Side-chain swaps in a minibinder against a DUF5615 domain-containing protein

The target was a DUF5615 domain-containing protein from Halobacteriaceae.

Target sequence: MVSSDMPPSEEAREIFTDLGYEVTGDAENSFRAAREWKEIDVLAVTDDVRTDEGDRMRCFVTWNDHVDRLERVLAAEEHGAEWAVIGVAEDGDYEVARAPPTA

Starting binder sequence: SLEIEARAEIIERNGKPRLRIELRIEKDGRVSEVEALIDRDGNIRFYFFSFNALSYEEVERIVREVLQ

Here is the predicted structure of the unmutated complex.
Amino acid sequence: MVSSDMPPSEEAREIFTDLGYEVTGDAENSFRAAREWKEIDVLAVTDDVRTDEGDRMRCFVTWNDHVDRLERVLAAEEHGAEWAVIGVAEDGDYEVARAPPTA
Amino acid sequence: SLEIEARAEIIERNGKPRLRIELRIEKDGRVSEVEALIDRDGNIRFYFFSFNALSYEEVERIVREVLQ
Repeated sequence: MVSSDMPPSEEAREIFTDLGYEVTGDAENSFRAAREWKEIDVLAVTDDVRTDEGDRMRCFVTWNDHVDRLERVLAAEEHGAEWAVIGVAEDGDYEVARAPPTA
Repeated sequence: SLEIEARAEIIERNGKPRLRIELRIEKDGRVSEVEALIDRDGNIRFYFFSFNALSYEEVERIVREVLQ
């Protein structure tokens, strides 16, 4: 049984590995994805989202039924860097949901 | 001046292929970089981007031109 209370941490690592990124980091629900000169901070989340000021691209990965709420929370916050949202299905399929341009 | 470097690759997960597009766009000495997945409906979904020289709409148009 997949619980939506647990963020999709392993799915996120698999997704970025499939995208050709090197995944590093010891934290349970976050990691660094690196490819060539590109670096993305990836955070697997459900309800709580930490929105720090930062200078690095962030990608938030969550379950599909949390995507709309997450996008609203993130859009209401000020960000110093670009961000995106990926939604994951229980079968491991995924879609990039939001990649808003920063003004 | 406008220079575009594009790469495309098929990414597969769970037997479902997706087209990945990488663009490096240089305009007047400023560089915009993007990575996107094209879903089965043809929607362009950016998961990495740095829009320094161009707007989202301009980048989306360029991606669609590259795909043709």

All structures and effects on binding were computed rather than measured.

The first design combined R13N, E22Q and D39I, and its predicted affinity was far lower than that of its parent, the starting binder. Binder Arg13 had formed salt bridges with target Glu14 and Asp18, and binder Glu22 with target Arg35. The design could not be placed reliably on the target. Losing these charge pairs may have outweighed any relief of the repulsion between binder Asp39 and target Glu95.

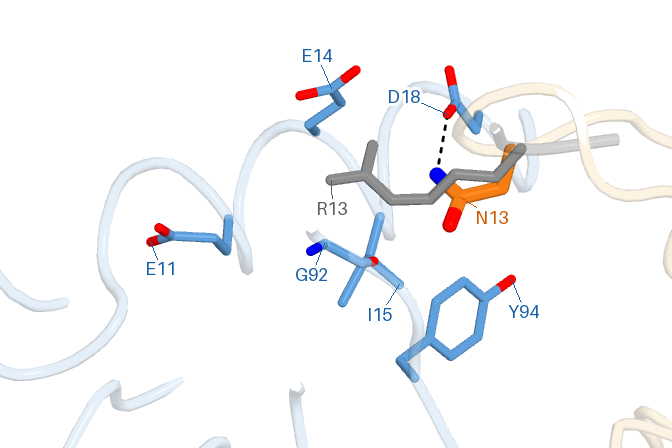
R13N, with the old side chain in gray, the new one in orange, and target residues including Glu14, Ile15, Asp18 and Tyr94 in blue. Throughout, dashed lines are the polar contacts of just the one model drawn; only those that persist from model to model count as bonds in the text.

The swaps E33L and Y47L lowered predicted affinity. Binder residue 33 lay against target Trp37 before and after. Binder Tyr47 had reached target Leu19 and Val96, whereas the smaller leucine kept only Val96, and binder Glu35 lost its salt bridge to target Arg35. New packing elsewhere apparently did not compensate.

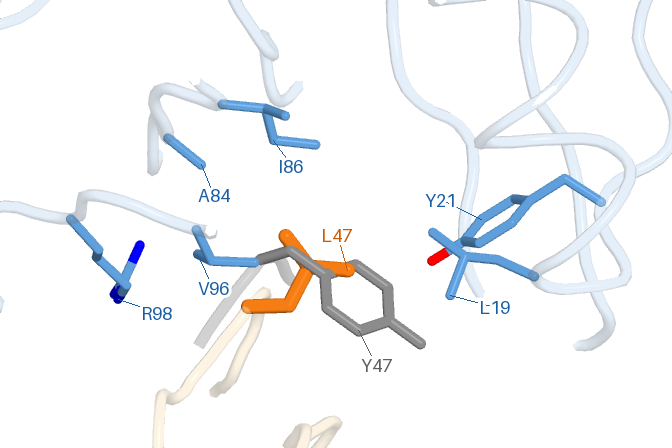
Y47L beside target Leu19, Tyr21 and Val96.

With K16N and E35L, predicted affinity was far lower. In the parent, binder Lys16 paired with target Asp93, while binder Glu35 hydrogen-bonded to target Tyr21 and formed salt bridges with target Arg35 and Lys38. No dependable complex was modelled, plausibly because the neutral replacements could not sustain those charge pairs.

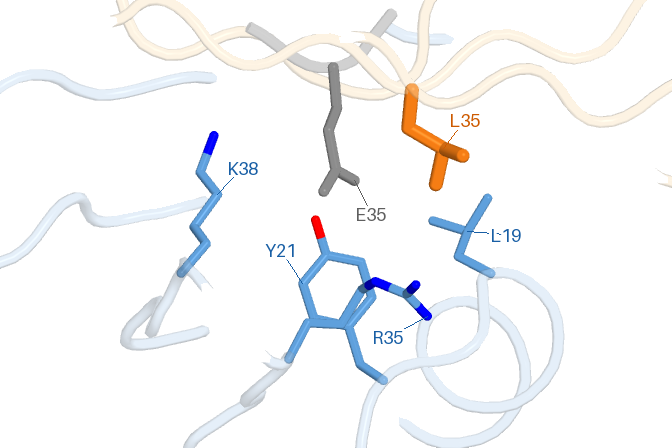
E35L among target Leu19, Tyr21, Arg35 and Lys38.

A design carrying R18M and Y47F also had much lower predicted affinity, and its binding mode was uncertain. Binder Arg18 had paired with target Asp93 and hydrogen-bonded to the backbone of target Tyr94, roles that a methionine side chain cannot fill. Phenylalanine kept the ring that had met target Leu19 and Val96, but the cost of removing the hydroxyl could not be judged separately.

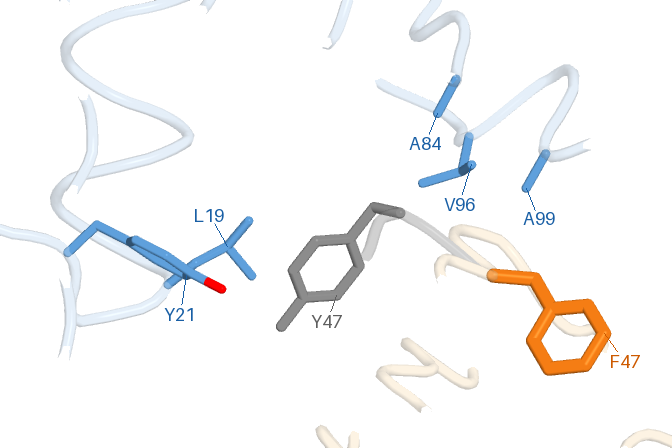
Y47F laid onto the parent's pose, near target Leu19, Tyr21 and Val96.

Together, R7I, E12L and L37F lowered predicted affinity sharply. Binder Arg7 had formed a salt bridge with target Glu36, binder Glu12 had only grazed target Asp18, and binder Leu37 had rested on target Leu19 and Tyr94. A lost charge pair or crowding by the new ring could have contributed, although there was no trustworthy structure in which to check.

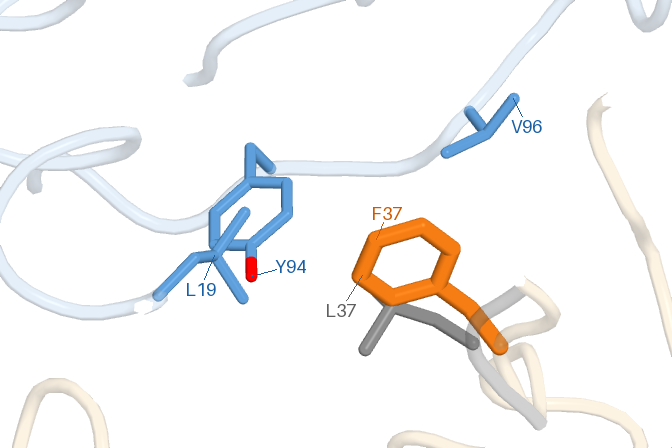
L37F next to target Leu19, Tyr94 and Val96.

Predicted affinity was again far lower when E33Y was paired with L37W. These swaps placed large aromatic groups where the binder had met target Trp37 and the target's Leu19 and Tyr94 patch, respectively, and no clear binding mode emerged. As with L37F, the result suggested limited room at binder position 37, though neither enlargement was tested alone.

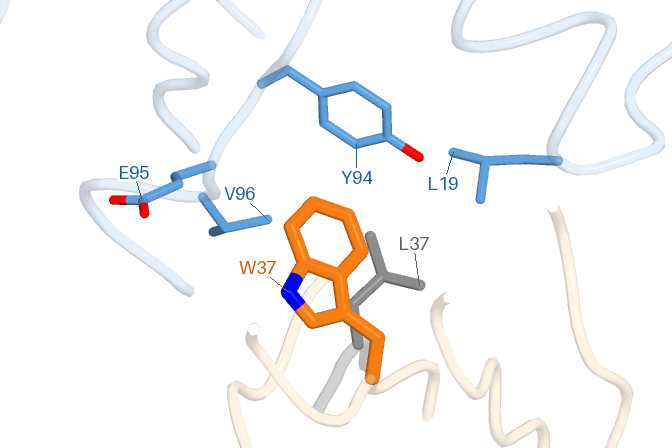
L37W with target Leu19, Tyr94, Glu95 and Val96.

The combination of K16R, F48Y and V66I gave higher predicted affinity and became the parent. Binder Arg16 kept the salt bridge to target Asp93, and binder Tyr48 lay against target Lys38, Ile40 and Met57, as phenylalanine had. Residue 66, in the binder's helix, made no lasting target contact in either form, and binder Asn14 lost a hydrogen bond to the backbone of target Asp91. A tyrosine hydroxyl may suit the partly polar surroundings of a lysine, but the contacts did not explain the gain.

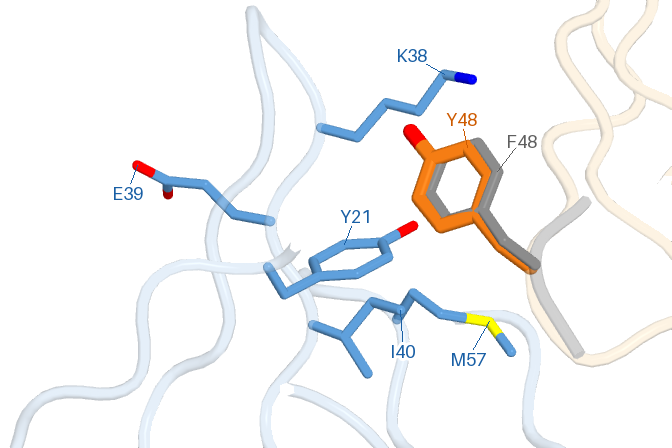
F48Y beside target Lys38, Ile40 and Met57.

Adding R13D, E22W and E60D to this parent made predicted affinity much lower and left the binder without a reliable placement. Aspartate at binder position 13 would face the acidic target residues Glu14 and Asp18, probably turning attraction into repulsion. Tryptophan could not replace the salt bridges from binder Glu22 to target Arg35 and Lys38, and shortening binder Glu60 may have strained its pairing with target Arg98.

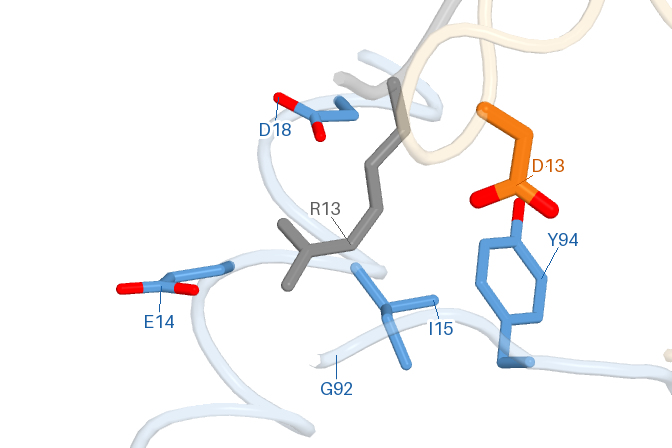
R13D superimposed on the parent's pose, near target Glu14, Ile15, Asp18 and Tyr94.

The design with E9I and the reversion Y48F had far lower predicted affinity. Binder Phe48 kept the same packing partners, while binder Ile9 gave up a marginal contact with target Arg35. Salt bridges from binder Arg7 to target Glu36 and from binder Glu22 to target Lys38 disappeared, although binder Arg18 gained one with target Glu95. Either the disturbed charge network or the missing hydroxyl could have been responsible.

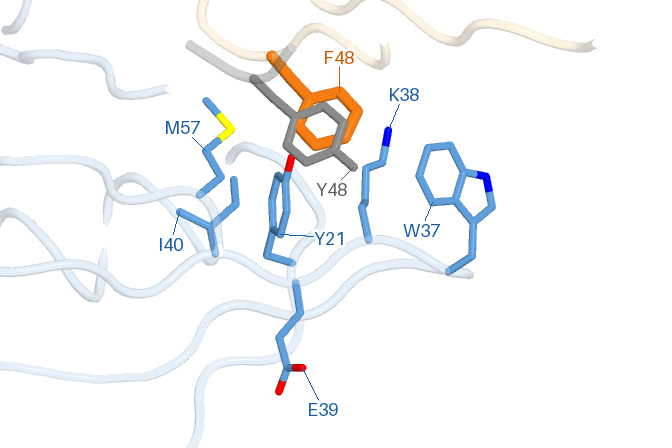
Y48F with target Tyr21, Lys38, Ile40 and Met57.

R20Q with Y47L left predicted affinity lower than the parent's. Binder Gln20 preserved a hydrogen bond to the backbone of target Leu19 and removed a positive charge near target Arg35. Binder Leu47, however, contacted target Phe16 and Ile86 instead of Leu19 and Val96, and binder Glu35 lost its salt bridge to target Arg35 and its packing against target Lys38. The exchange appeared unfavorable overall.

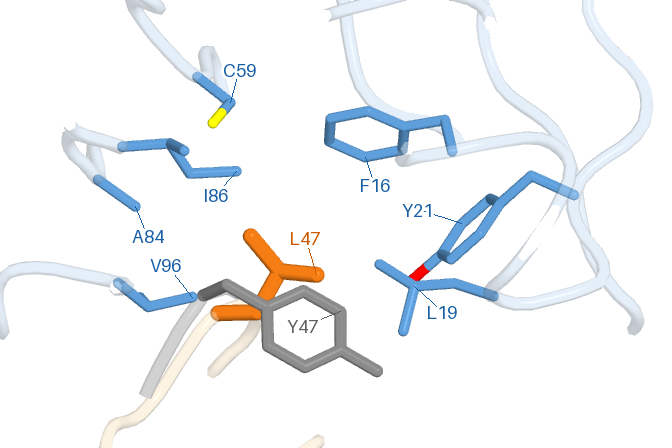
Y47L among target Phe16, Leu19, Ile86 and Val96.

For E9D with R13H, predicted affinity was higher, and both swaps were carried forward into a new parent. Binder His13 gave up arginine's salt bridges but hydrogen-bonded to target Asp18, kept the bond to the backbone of target Gly92, and nestled against target Glu14, Ile15 and Tyr94. Binder Asp9 had no persistent target contact. Elsewhere, binder Arg18 and Arg40 gained salt bridges to target Glu95, and binder Asn14 bonded to the backbone of target Gly92. The compact ring may have helped these neighbors settle, though the credit could not be divided between the swaps.

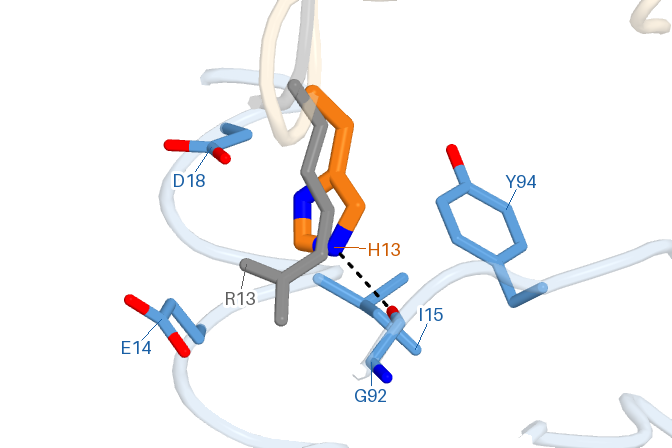
R13H surrounded by target Glu14, Ile15, Asp18, Gly92 and Tyr94.

Introducing Y47L and S55T lowered predicted affinity. Binder loop residue 55 did not engage the target steadily before or after. Binder Leu47 retained target Val96 but traded target Leu19 and Tyr21 for Phe16 and Ile86. Binder Glu35 again lost its salt bridge to target Arg35, suggesting that the aromatic ring helped to hold that polar contact in place.

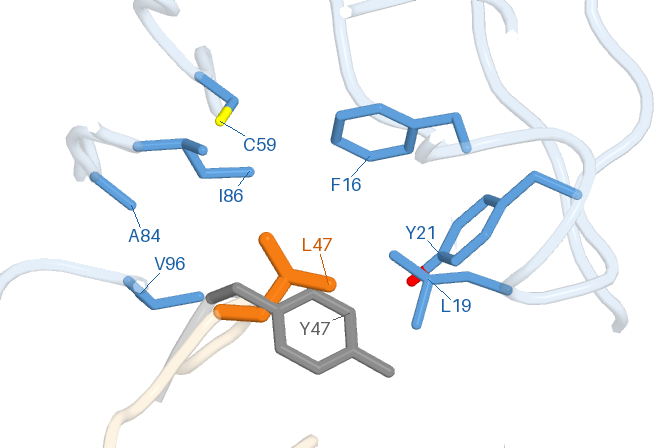
Y47L near target Phe16, Leu19, Tyr21, Ile86 and Val96.

E35R and F46V produced a design of far lower predicted affinity, for which no credible complex was obtained. The charge reversal put a positive side chain where binder Glu35 had paired with the target's Arg35 and Lys38. Binder Phe46 had only brushed target Ala84 and Val96, so repulsion seemed the likelier cause, although valine might also have disturbed the binder's fold.

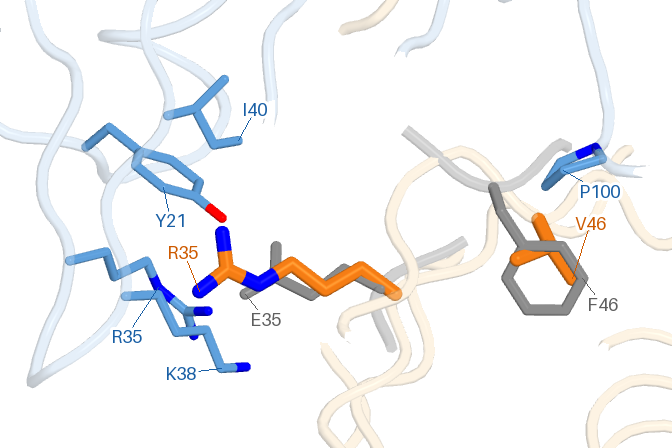
E35R and F46V laid onto the parent's pose, with target Tyr21, Arg35, Lys38, Ile40 and Pro100.

When Y47L was combined with F51P, predicted affinity was lower. Binder Leu47 touched only target Phe16, having left Leu19, Tyr21 and Val96, and binder loop residue 51 shifted from target Pro100 to Glu82. Salt bridges from binder Glu35 to target Arg35 and from binder Arg18 to target Glu95 were lost, which probably added to the cost.

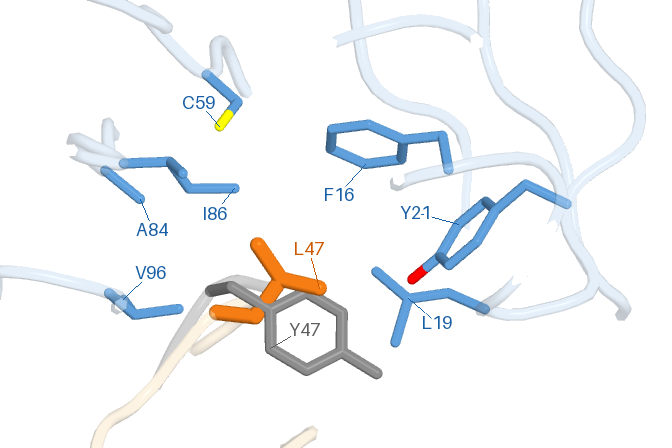
Y47L shown with target Phe16, Leu19, Tyr21 and Val96.

The pair I11V and D39N also gave lower predicted affinity. Binder Val11 still reached target Leu19, and binder Asn39 lay against target Glu95, which aspartate had scarcely touched. Binder Arg40 lost its salt bridge to that same glutamate. This loss, or thinner coverage of target Leu19 by the smaller valine, may account for the result.

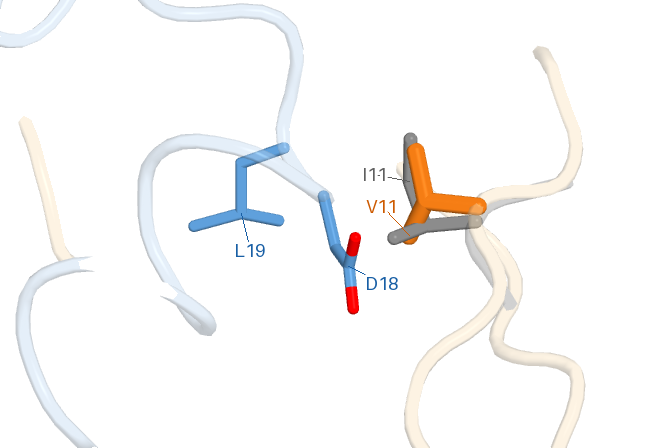
I11V beside target Asp18 and Leu19.

With E33L, E35K and R40N, predicted affinity was far lower and the binding mode was unresolved. The swaps removed the groups through which binder Glu33 had hydrogen-bonded to target Trp37 and binder Arg40 had paired with target Asp93 and Glu95. Lysine at binder position 35 would also be expected to repel target Arg35 and Lys38.

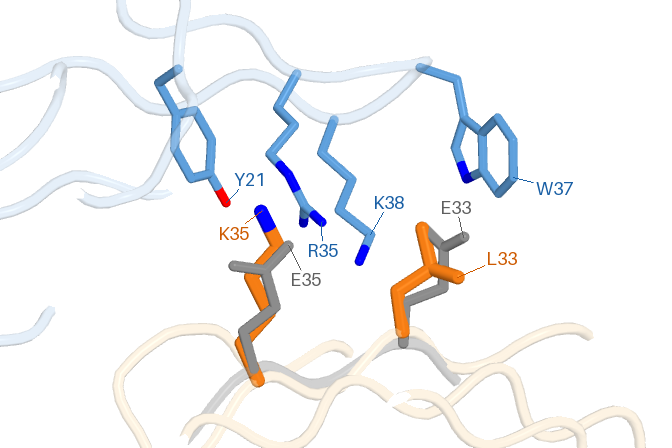
E35K and E33L superimposed on the parent's pose, with target Tyr21, Arg35, Trp37 and Lys38.

The best design overall carried E9D, R13H, K16R, F48Y and V66I, and its predicted affinity was far higher than that of the starting binder.

Final binder sequence: SLEIEARADIIEHNGRPRLRIELRIEKDGRVSEVEALIDRDGNIRFYYFSFNALSYEEVERIVREILQ

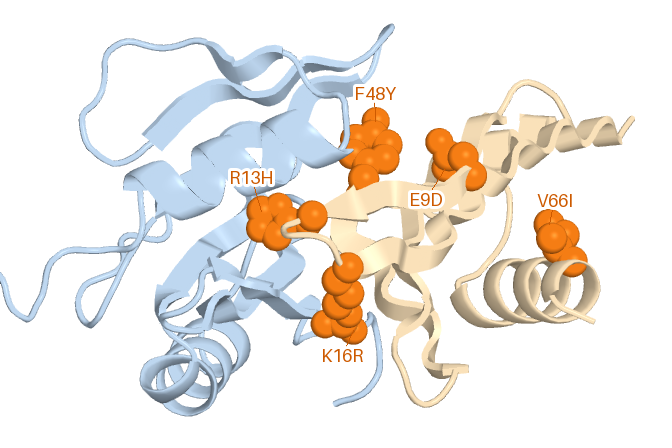
The whole final complex, with the target in pale blue, the binder in pale orange and the side chains that differ from the start as orange spheres.

Taken together, the predictions favored a binder whose strands matched two oppositely charged regions of the target and covered the hydrophobic surface between them. Acidic binder residues Glu22 and Glu35 faced target Arg35 and Lys38, while binder arginines at 16, 18 and 40 faced target Asp93 and Glu95. Aliphatic side chains at binder positions 11 and 37 covered target Leu19. Among the binder's aromatic residues, Tyr47 spanned target Leu19, Tyr21 and Val96, Tyr48 met target Lys38, Ile40 and Met57, and Phe49, which was never varied, met target Met57, Trp83 and Pro100. At binder position 13, the favored side chains could both pack against the target's helix and donate hydrogen bonds, as histidine did.

The predictions disfavored designs with a neutral or positive residue at binder position 35, an uncharged one at 22, asparagine or aspartate at 13, an aromatic ring at 37, or leucine at 47. Because every design contained several swaps, these preferences remained inferences, best supported where they recurred with different companions, as for keeping Glu35 and Tyr47 on the binder.